Biochemist: The target is FlgN from Pseudobutyrivibrio: MASLMDELLLTMDGETEQYEKLISLNGEKKDSIIHKKLDVLEAITAQEQAIADSLLELEKRRVKLLGSIATVMGHDGEQISVSWMIDNLSNQPVEQQQLINARGRLKEAASNVQVLNNQVQALLRQALEMVDFDIQLIKSIKQAPQTSNYGRDANTTGSVLSRSGFDAKQ

The starting minibinder is: KKKKKIKKYKKLASKLRKMAVSFWKKVMKAAKKDGDDDDPDKKKKYLLLAAHIFDLYLDFVIAFRLFRI

Predicted starting complex, target first:
């Protein structure tokens, strides 16, 4: 019979693993956006949706376990957190340290995903701007009864230079 | 009052997840039903937008979970 604490620690480690899967997909996702590998981006997004589903189920399990632990600790009906448990386990230092470590790993993995996701969002915004510019350029060419010299002005070359943001190695 | 905040979070997270999935399904269904390649830049735009909306959903959910854990 596994203890509620052991089940909580396993659930948190499962959550950390799912965030680490998201981290592992990040490099290929960025590459797929930069190099317009839309079939790869589609496949990665589907994997991320499945990981998000797993994270939702693991969060539900963690909350349910915390409710059961609250009852055992004499706080029936209260919605406690992992941080609250850590603050209330000073008389059980081994269990307290296990939770501190698991929370630390989980917070670090989730924070890393957030940083990487912000980078991907910036790339997606840039990619969308380039696609919109290409659509408008095509519309201008189709509508231009005038000569092509009007459509070849410096604005077109300027938009090509904006791709340097995707090639930044920083 | 904690219960009210958690209920609002669950409602908002569920709404964002449903919107992201629904939009993604609509984009993919439209691409398959048409089978039309006349405007590959438009198909590219829809895929990038669907991915961007999903990333916004992830960012919100992660930020809220980090706050609550």
């Amino acid at each position: 019979m596994a203890s509620l604490m052991d089940e909580l620690l396993l659930t948190m480690d499962g959550e950390t693993e799912q965030y680490e899967k998201l981290i592992s997909l990040n490099g290929e996702k960025k590459d797929s956006i930069i190099h317009k590998k839309l079939d790869v981006l589609e496949a990665i997004t589907a994997q991320e949706q499945a990981i998000a589903d797993s994270l939702l189920e693991l969060e539900k399990r963690r909350v349910k376990l915390l409710g059961s632990i609250a009852t055992v600790m004499g706080h029936d009906g209260e919605q406690i957190s992992v941080s609250w448990m850590i603050d209330n386990l000073s008389n059980q230092p081994v269990e307290q340290q296990q939770l501190i470590n698991a929370r630390g790993r989980l917070k670090e993995a989730a924070s890393n995903v957030q940083v990487l996701n912000n980078q991907v969002q910036a790339l997606l915004r840039q990619a969308l701007e380039m696609v919109d510019f290409d659509i408008q350029l095509i519309k201008s060419i189709k509508q231009a009864p005038q000569t092509s010299n009007y459509g070849r002005d410096a604005n077109t070359t300027g938009s090509v230079l904006s791709r340097s943001g995707f090639d930044a190695k920083q | 009052k904690k219960k009210k905040k958690i209920k609002k979070y669950k409602k908002l997270a569920s709404k964002l997840r449903k919107m992201a999935v629904s939009f993604w399904k609509k984009v993919m269904k439209a691409a398959k039903k048409d089978g039309d390649d006349d405007d590959p830049d438009k198909k590219k735009k829809y895929l990038l937008l669907a991915a961007h909306i999903f990333d916004l959903y992830l960012d919100f959910v992660i930020a809220f979970r980090l706050f609550r854990i």

How does it sit?

Structural biologist: Its second helix lies along the target's helices, from Ile135 at one end to Lys107 at the other. The first helix adds contacts around target Glu42 and Asp53, and the terminal Ile69 meets target Val82 and Ser83. All structures and outcomes here are computed, so real binding may differ.

Biochemist: The first trial changes lysine 44 to histidine, phenylalanine 54 to proline and alanine 63 to isoleucine. Does binding get better or worse?

Structural biologist: Worse, most likely, with no reliable placement of the binder. Lys44 originally rests on target Leu38 and Val131, and Phe54 on Glu48, Gln49 and Ala52. Proline could disrupt the second helix, but the mutations cannot be separated.

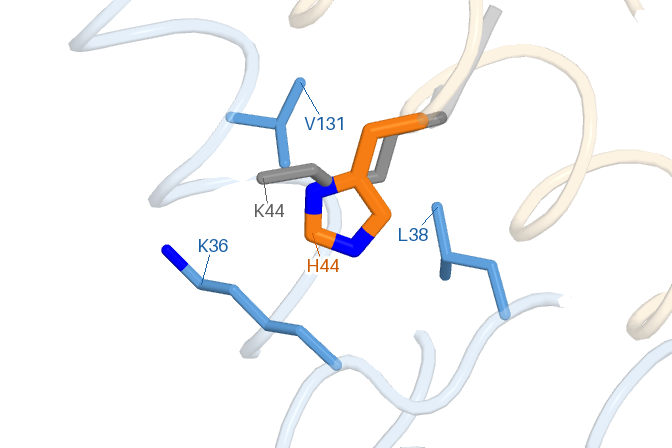
Lysine 44 to histidine near target Lys36, Leu38 and Val131, with the old side chain gray, the new orange and target residues blue. Only one of the repeated predictions is pictured each time, with dashes for its possible hydrogen bonds; a bond that most other predictions lack is treated as absent in the text.

Biochemist: Would tyrosine 9 to lysine, methionine 28 to lysine and alanine 63 to serine destabilise the complex?

Structural biologist: No, stability likely stays the same. Ser63 hydrogen-bonds to target Gln114, while the first helix loses light contact with Glu59 and Met28's contact with Glu42.

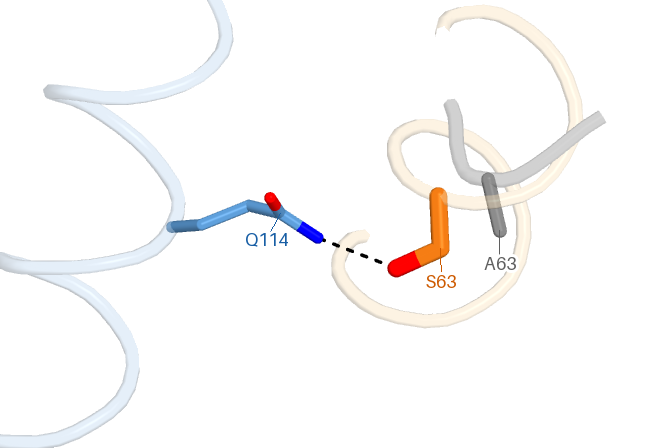
Alanine 63 to serine beside target Gln114.

Biochemist: Does lysine 45 to arginine bind more tightly or more loosely?

Structural biologist: About as well, by prediction. Arginine keeps the positive charge, the salt bridge to target Asp132 and the contacts with Val131 and Ile135.

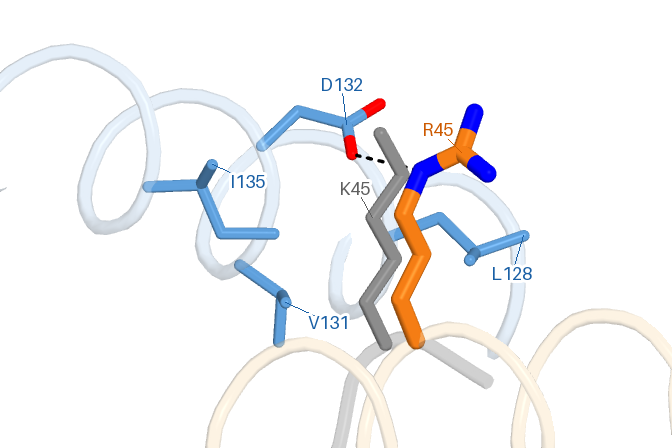
Lysine 45 to arginine near target Val131, Asp132 and Ile135.

Biochemist: Is binding better or worse with lysine 45 to asparagine, leucine 49 to tyrosine and leucine 58 to histidine?

Structural biologist: Most likely neither. Asn45 retains only target Val131, Tyr49 keeps Leu128, and His58 settles against Leu22 and Ala52. The Asp132 salt bridge seems dispensable in this combination.

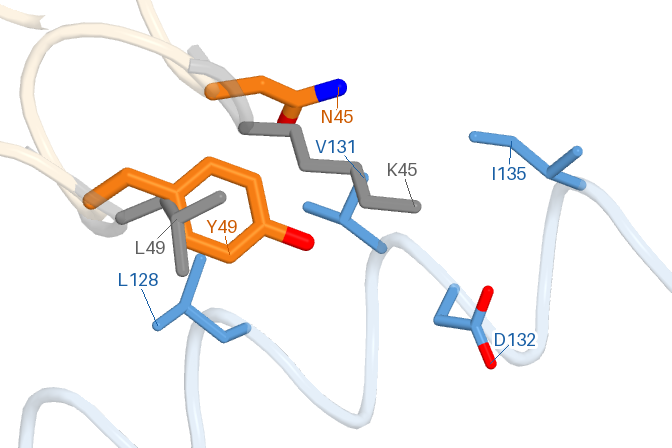
Lysine 45 to asparagine and leucine 49 to tyrosine near target Leu128, Val131 and Asp132.

Biochemist: Would aspartate 41 to glutamine, tyrosine 57 to glutamate and isoleucine 69 to arginine destabilise the complex?

Structural biologist: Yes, it is likely much less stable, with no dependable binding position. Ile69 normally nestles among target Arg62, Val82, Leu106 and Lys107, where another positive charge may be unwelcome. Losing Asp41's contact with Ile135 or Tyr57's light touch on Ala52 could also contribute.

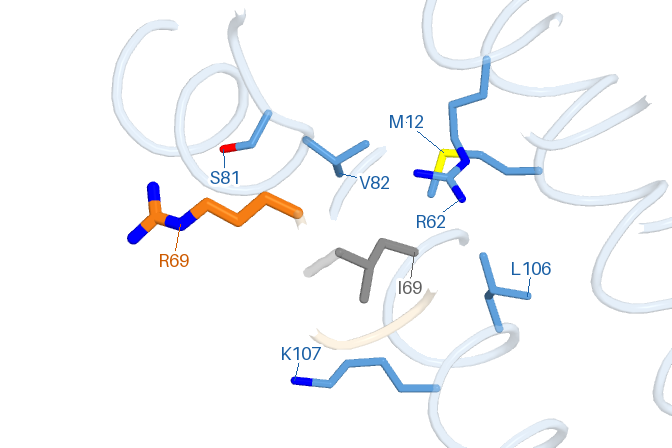
Isoleucine 69 to arginine among target Arg62, Val82, Leu106 and Lys107.

Biochemist: Is lysine 2 to tyrosine tighter or looser?

Structural biologist: Neither, by prediction. At this end of the first helix, neither side chain makes lasting contact with the target.

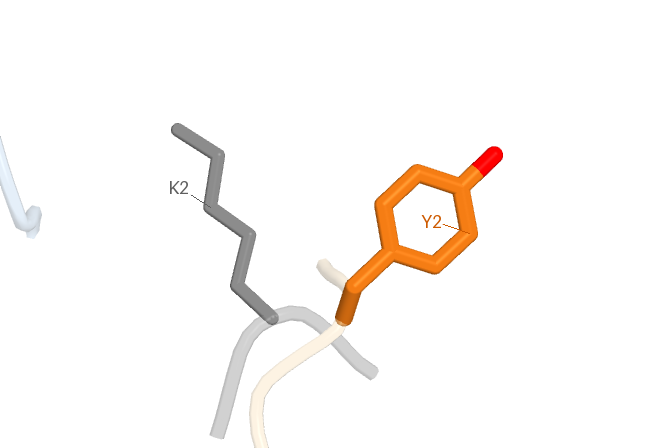
Lysine 2 to tyrosine, with the old binder laid onto the new pose and no target residue close enough to draw.

Biochemist: The next trial changes leucine 47 to valine, isoleucine 62 to tryptophan and leucine 66 to isoleucine. Does this variant fare worse or better against the target?

Structural biologist: Worse, most likely, and the pose becomes uncertain. Leu47 originally meets target Leu38, and Leu66 meets Lys107 and Ala110. Ile62 fits among Tyr19, Ala110, Val113 and Gln114, where tryptophan may be too bulky, though it is not tested alone.

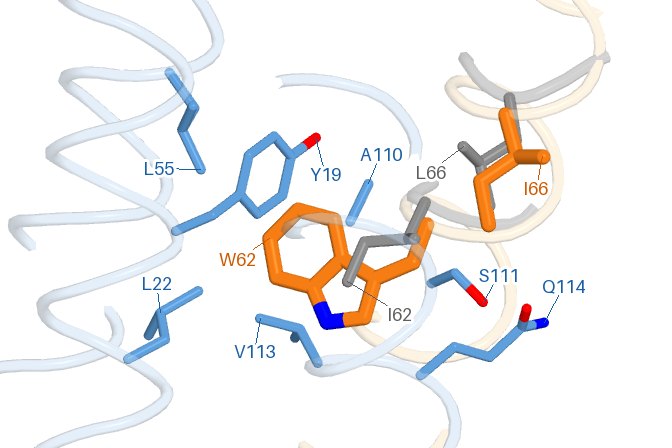
Isoleucine 62 to tryptophan and leucine 66 to isoleucine near target Tyr19, Ala110 and Val113.

Biochemist: Would alanine 51 to tyrosine destabilise the complex?

Structural biologist: No, stability is likely unchanged. The ring keeps target Leu124 and reaches Leu41, Glu42 and Thr45, but binder Trp24 and Met28 lose contacts nearby, perhaps cancelling the gain.

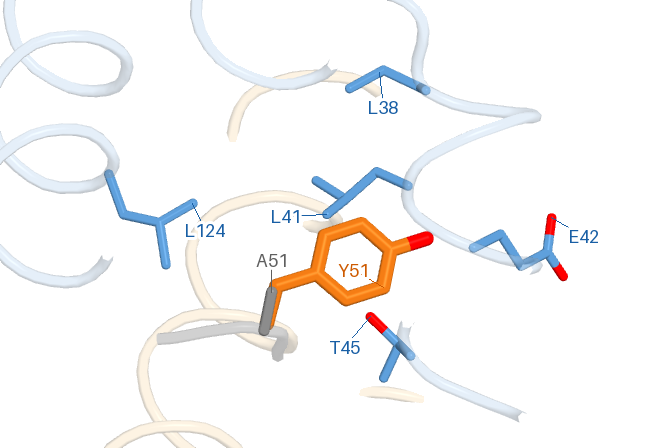
Alanine 51 to tyrosine near target Leu41, Glu42, Thr45 and Leu124.

Biochemist: Does aspartate 59 to asparagine bind more tightly or more loosely?

Structural biologist: More tightly, by prediction, so it becomes the running best. Aspartate only grazes the target, whereas Asn59 hydrogen-bonds to Asn117 and Asn118, with a backbone hydrogen bond involving Gln114. An amide both donates and accepts, which probably suits this neutral polar patch.

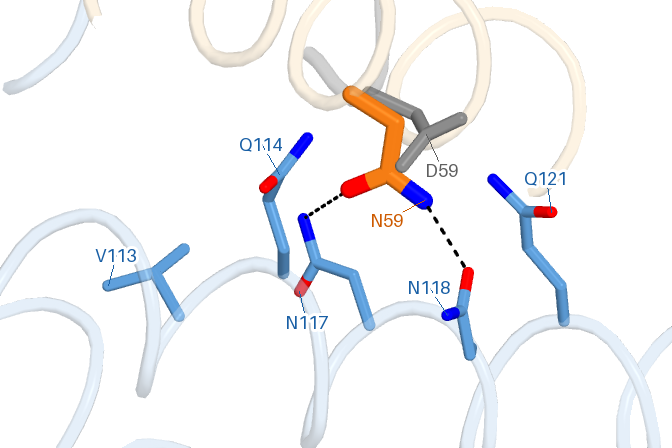
Aspartate 59 to asparagine beside target Gln114, Asn117 and Asn118.

Biochemist: With Asn59 kept, are arginine 17 to histidine, aspartate 55 to asparagine and isoleucine 62 to aspartate better or worse?

Structural biologist: Worse, most likely. His17 trades a salt bridge to target Asp53 for contact with Leu56. Asn55 replaces the Lys29 salt bridge with hydrogen bonds to Lys29, Asn117 and Gln121. Asp62 hydrogen-bonds to Tyr19 but loses Val113. Charge in that largely hydrophobic pocket is one plausible cost.

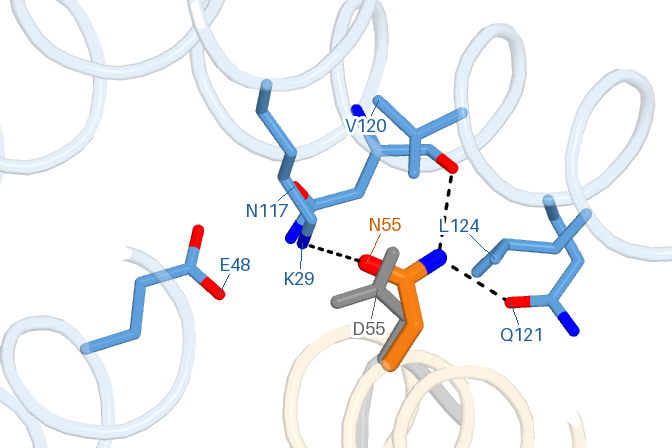
Aspartate 55 to asparagine near target Lys29, Glu48, Asn117 and Gln121.

Biochemist: Would lysine 45 to glutamate destabilise the complex?

Structural biologist: Yes, that is likely. It keeps target Val131 but loses Ile135 and the Asp132 salt bridge. Asparagine loses those too and is tolerated in its combination, so negative charge near Asp132 and Asp134 may be the problem.

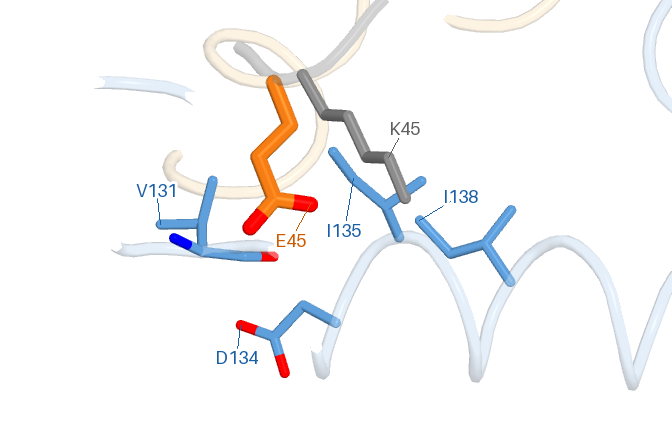
Lysine 45 to glutamate near target Val131, Asp134 and Ile135, with the old binder laid onto the new pose.

Biochemist: Are tryptophan 24 to valine, alanine 51 to tryptophan and asparagine 59 to aspartate tighter or looser?

Structural biologist: Far looser, by prediction, with no trustworthy pose. This undoes Asn59, shrinks the side chain against target Glu42 and Thr45, and adds bulk beside Leu124. Their separate effects are unknown.

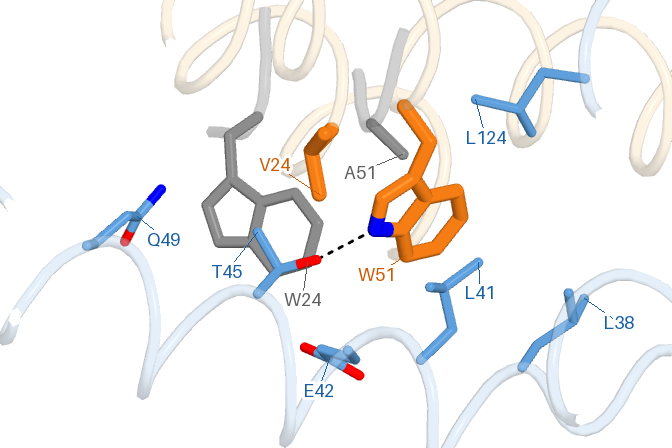
Alanine 51 to tryptophan and tryptophan 24 to valine near target Glu42, Thr45 and Leu124.

Biochemist: Is arginine 65 to tyrosine better or worse?

Structural biologist: Worse, most likely. Late in the second helix, Arg65 forms a salt bridge with target Glu59 and a hydrogen bond with Tyr19. Tyrosine merely leans on Glu59, suggesting the charge matters.

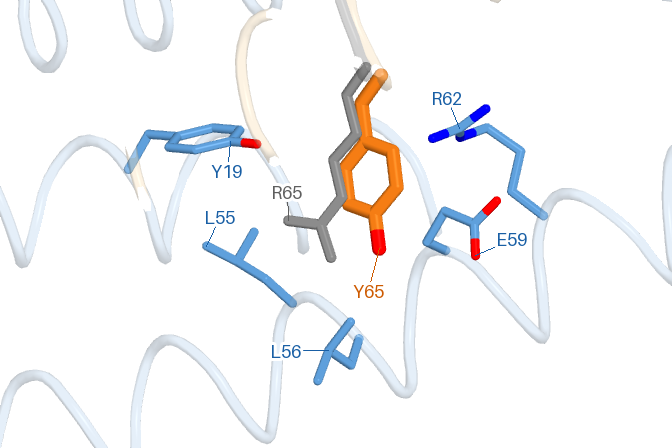
Arginine 65 to tyrosine near target Tyr19, Glu59 and Arg62.

Biochemist: Would aspartate 55 to isoleucine destabilise the complex?

Structural biologist: No, it is likely stabilised, and this becomes the running best. Asp55 pairs with target Lys29 but also sits near the like-charged Glu48. Ile55 instead lies against Asn117 and Val120. Hydrophobic contact and relief from repulsion apparently outweigh the salt bridge.

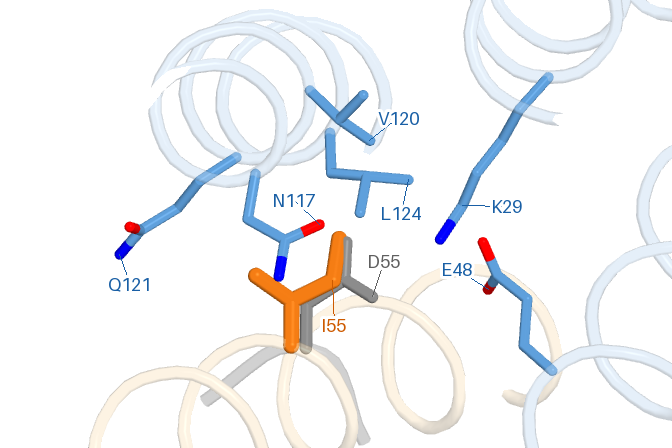
Aspartate 55 to isoleucine near target Lys29, Glu48, Asn117 and Val120.

Biochemist: Do tryptophan 24 to leucine, phenylalanine 54 to threonine and leucine 56 to alanine bind more tightly or more loosely than that?

Structural biologist: More tightly, by prediction, and all are carried forward. Leu24 keeps target Thr45 and Ala46, exchanging Glu42 for Gln49. Thr54 gives up Ala52 but hydrogen-bonds to Gln49, while position 56 still only brushes Gln121. Binder Ala20, Val27 and Tyr57 gain contacts. Smaller side chains may let the helices settle closer, though no single mutation can be credited.

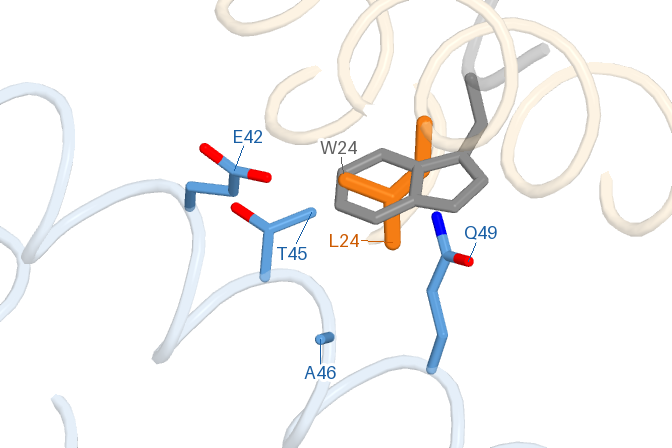
Tryptophan 24 to leucine near target Glu42, Thr45, Ala46 and Gln49.

Biochemist: Is isoleucine 62 to leucine better or worse?

Structural biologist: Much worse, most likely. Leucine meets the same target residues, Tyr19, Ala110, Val113 and Gln114, although binder Asn59 loses its hold on Gln114. The contacts hardly explain so large a drop; perhaps the pocket needs isoleucine's branching.

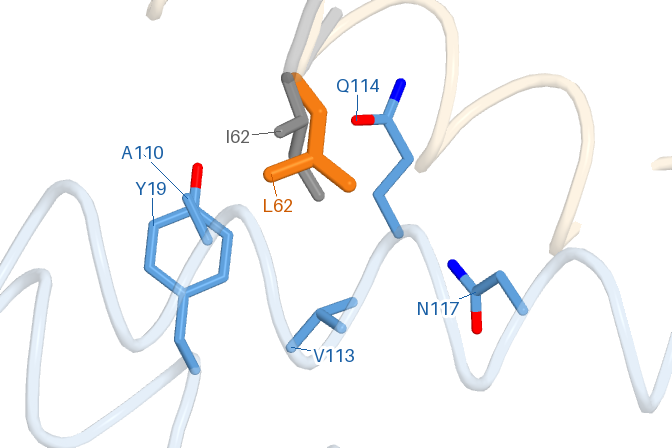
Isoleucine 62 to leucine among target Tyr19, Ala110, Val113 and Gln114.

Biochemist: Would histidine 52 to tryptophan, phenylalanine 64 to valine and isoleucine 69 to leucine destabilise the complex?

Structural biologist: Yes, likely by a lot. Trp52 keeps target Gln121 and Leu124 but loses Leu128. Leu69 trades Arg62 for Arg103 and Leu106, and loses the backbone hydrogen bond to Val82. Position 64 stays clear of the target. Any of them could contribute.

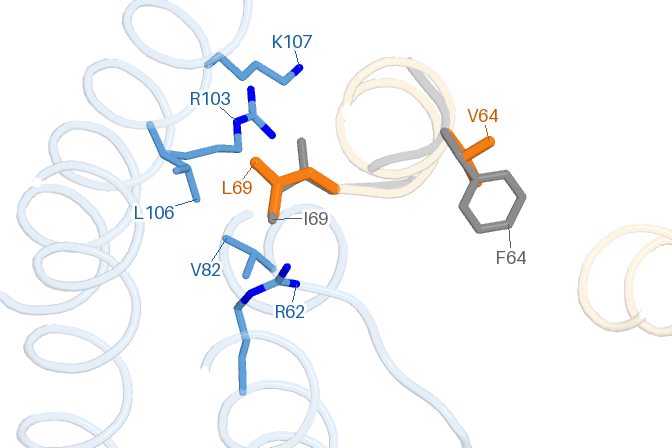
Isoleucine 69 to leucine and phenylalanine 64 to valine, with target Arg62, Val82, Arg103 and Leu106.

Biochemist: Is arginine 65 to glutamate tighter or looser?

Structural biologist: Looser, by prediction. Glutamate finds a salt bridge with target Arg62, but gives up the one with Glu59 and now faces the negative charges of Glu59 and Glu15. As with tyrosine, the positive charge seems to be missed.

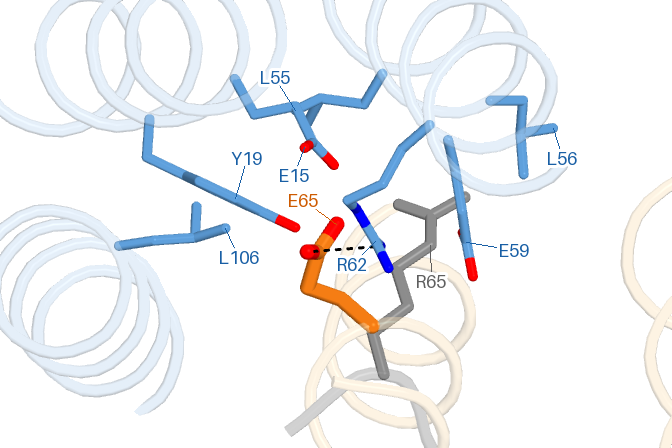
Arginine 65 to glutamate near target Glu15, Glu59 and Arg62.

Biochemist: Is leucine 47 to tyrosine better or worse?

Structural biologist: Much worse, most likely. Tyrosine keeps target Leu38 and adds a hydrogen bond to Glu42, but loses Leu41. Binder Ala20, Leu24 and Val27 also lose contacts, so the ring may push the first helix away.

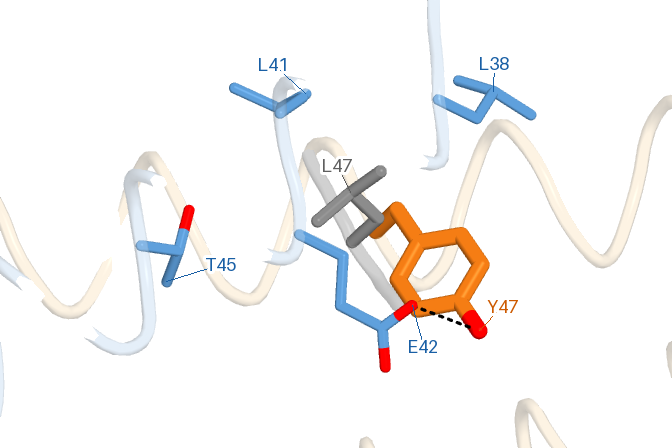
Leucine 47 to tyrosine near target Leu38, Leu41 and Glu42.

Biochemist: Which design is best overall?

Structural biologist: The one with Leu24, Thr54, Ile55, Ala56 and Asn59. It has a confidently modelled interface and is predicted to bind far better than the start: KKKKKIKKYKKLASKLRKMAVSFLKKVMKAAKKDGDDDDPDKKKKYLLLAAHITIAYLNFVIAFRLFRI

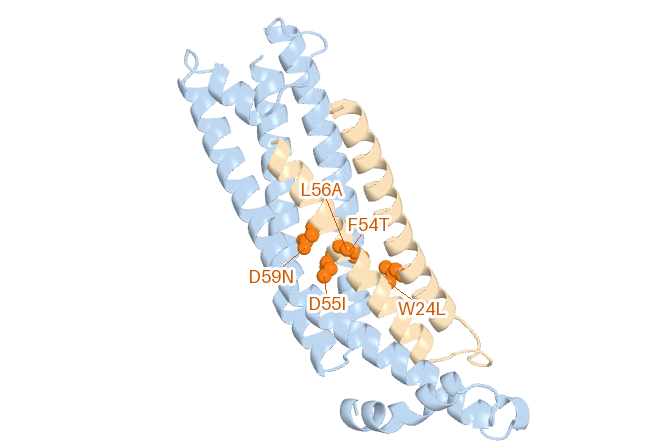
The final complex, with the target pale blue, the binder pale orange and side chains that differ from the start as orange spheres.

Biochemist: What does this target want from a binder?

Structural biologist: The predictions favor a second helix with closely fitted aliphatic side chains: Leu47 against target Leu38 and Leu41, Ile55 against Val120, and Ile62 between Tyr19 and Val113. They also favor Asn59 at the target's amide patch and Arg65 opposite Glu59. Leu24, Thr54 and Ala56 are favored as a set. Keeping His52 and Ile69 looks prudent, though neither is tested alone.

Binder positions 2 and 51 tolerate tyrosine, and 45 takes lysine or arginine. The predictions argue against acidic residues at 45, 55, 59 and 65, tyrosine at 47 or 65, and even a swap as mild as leucine at 62.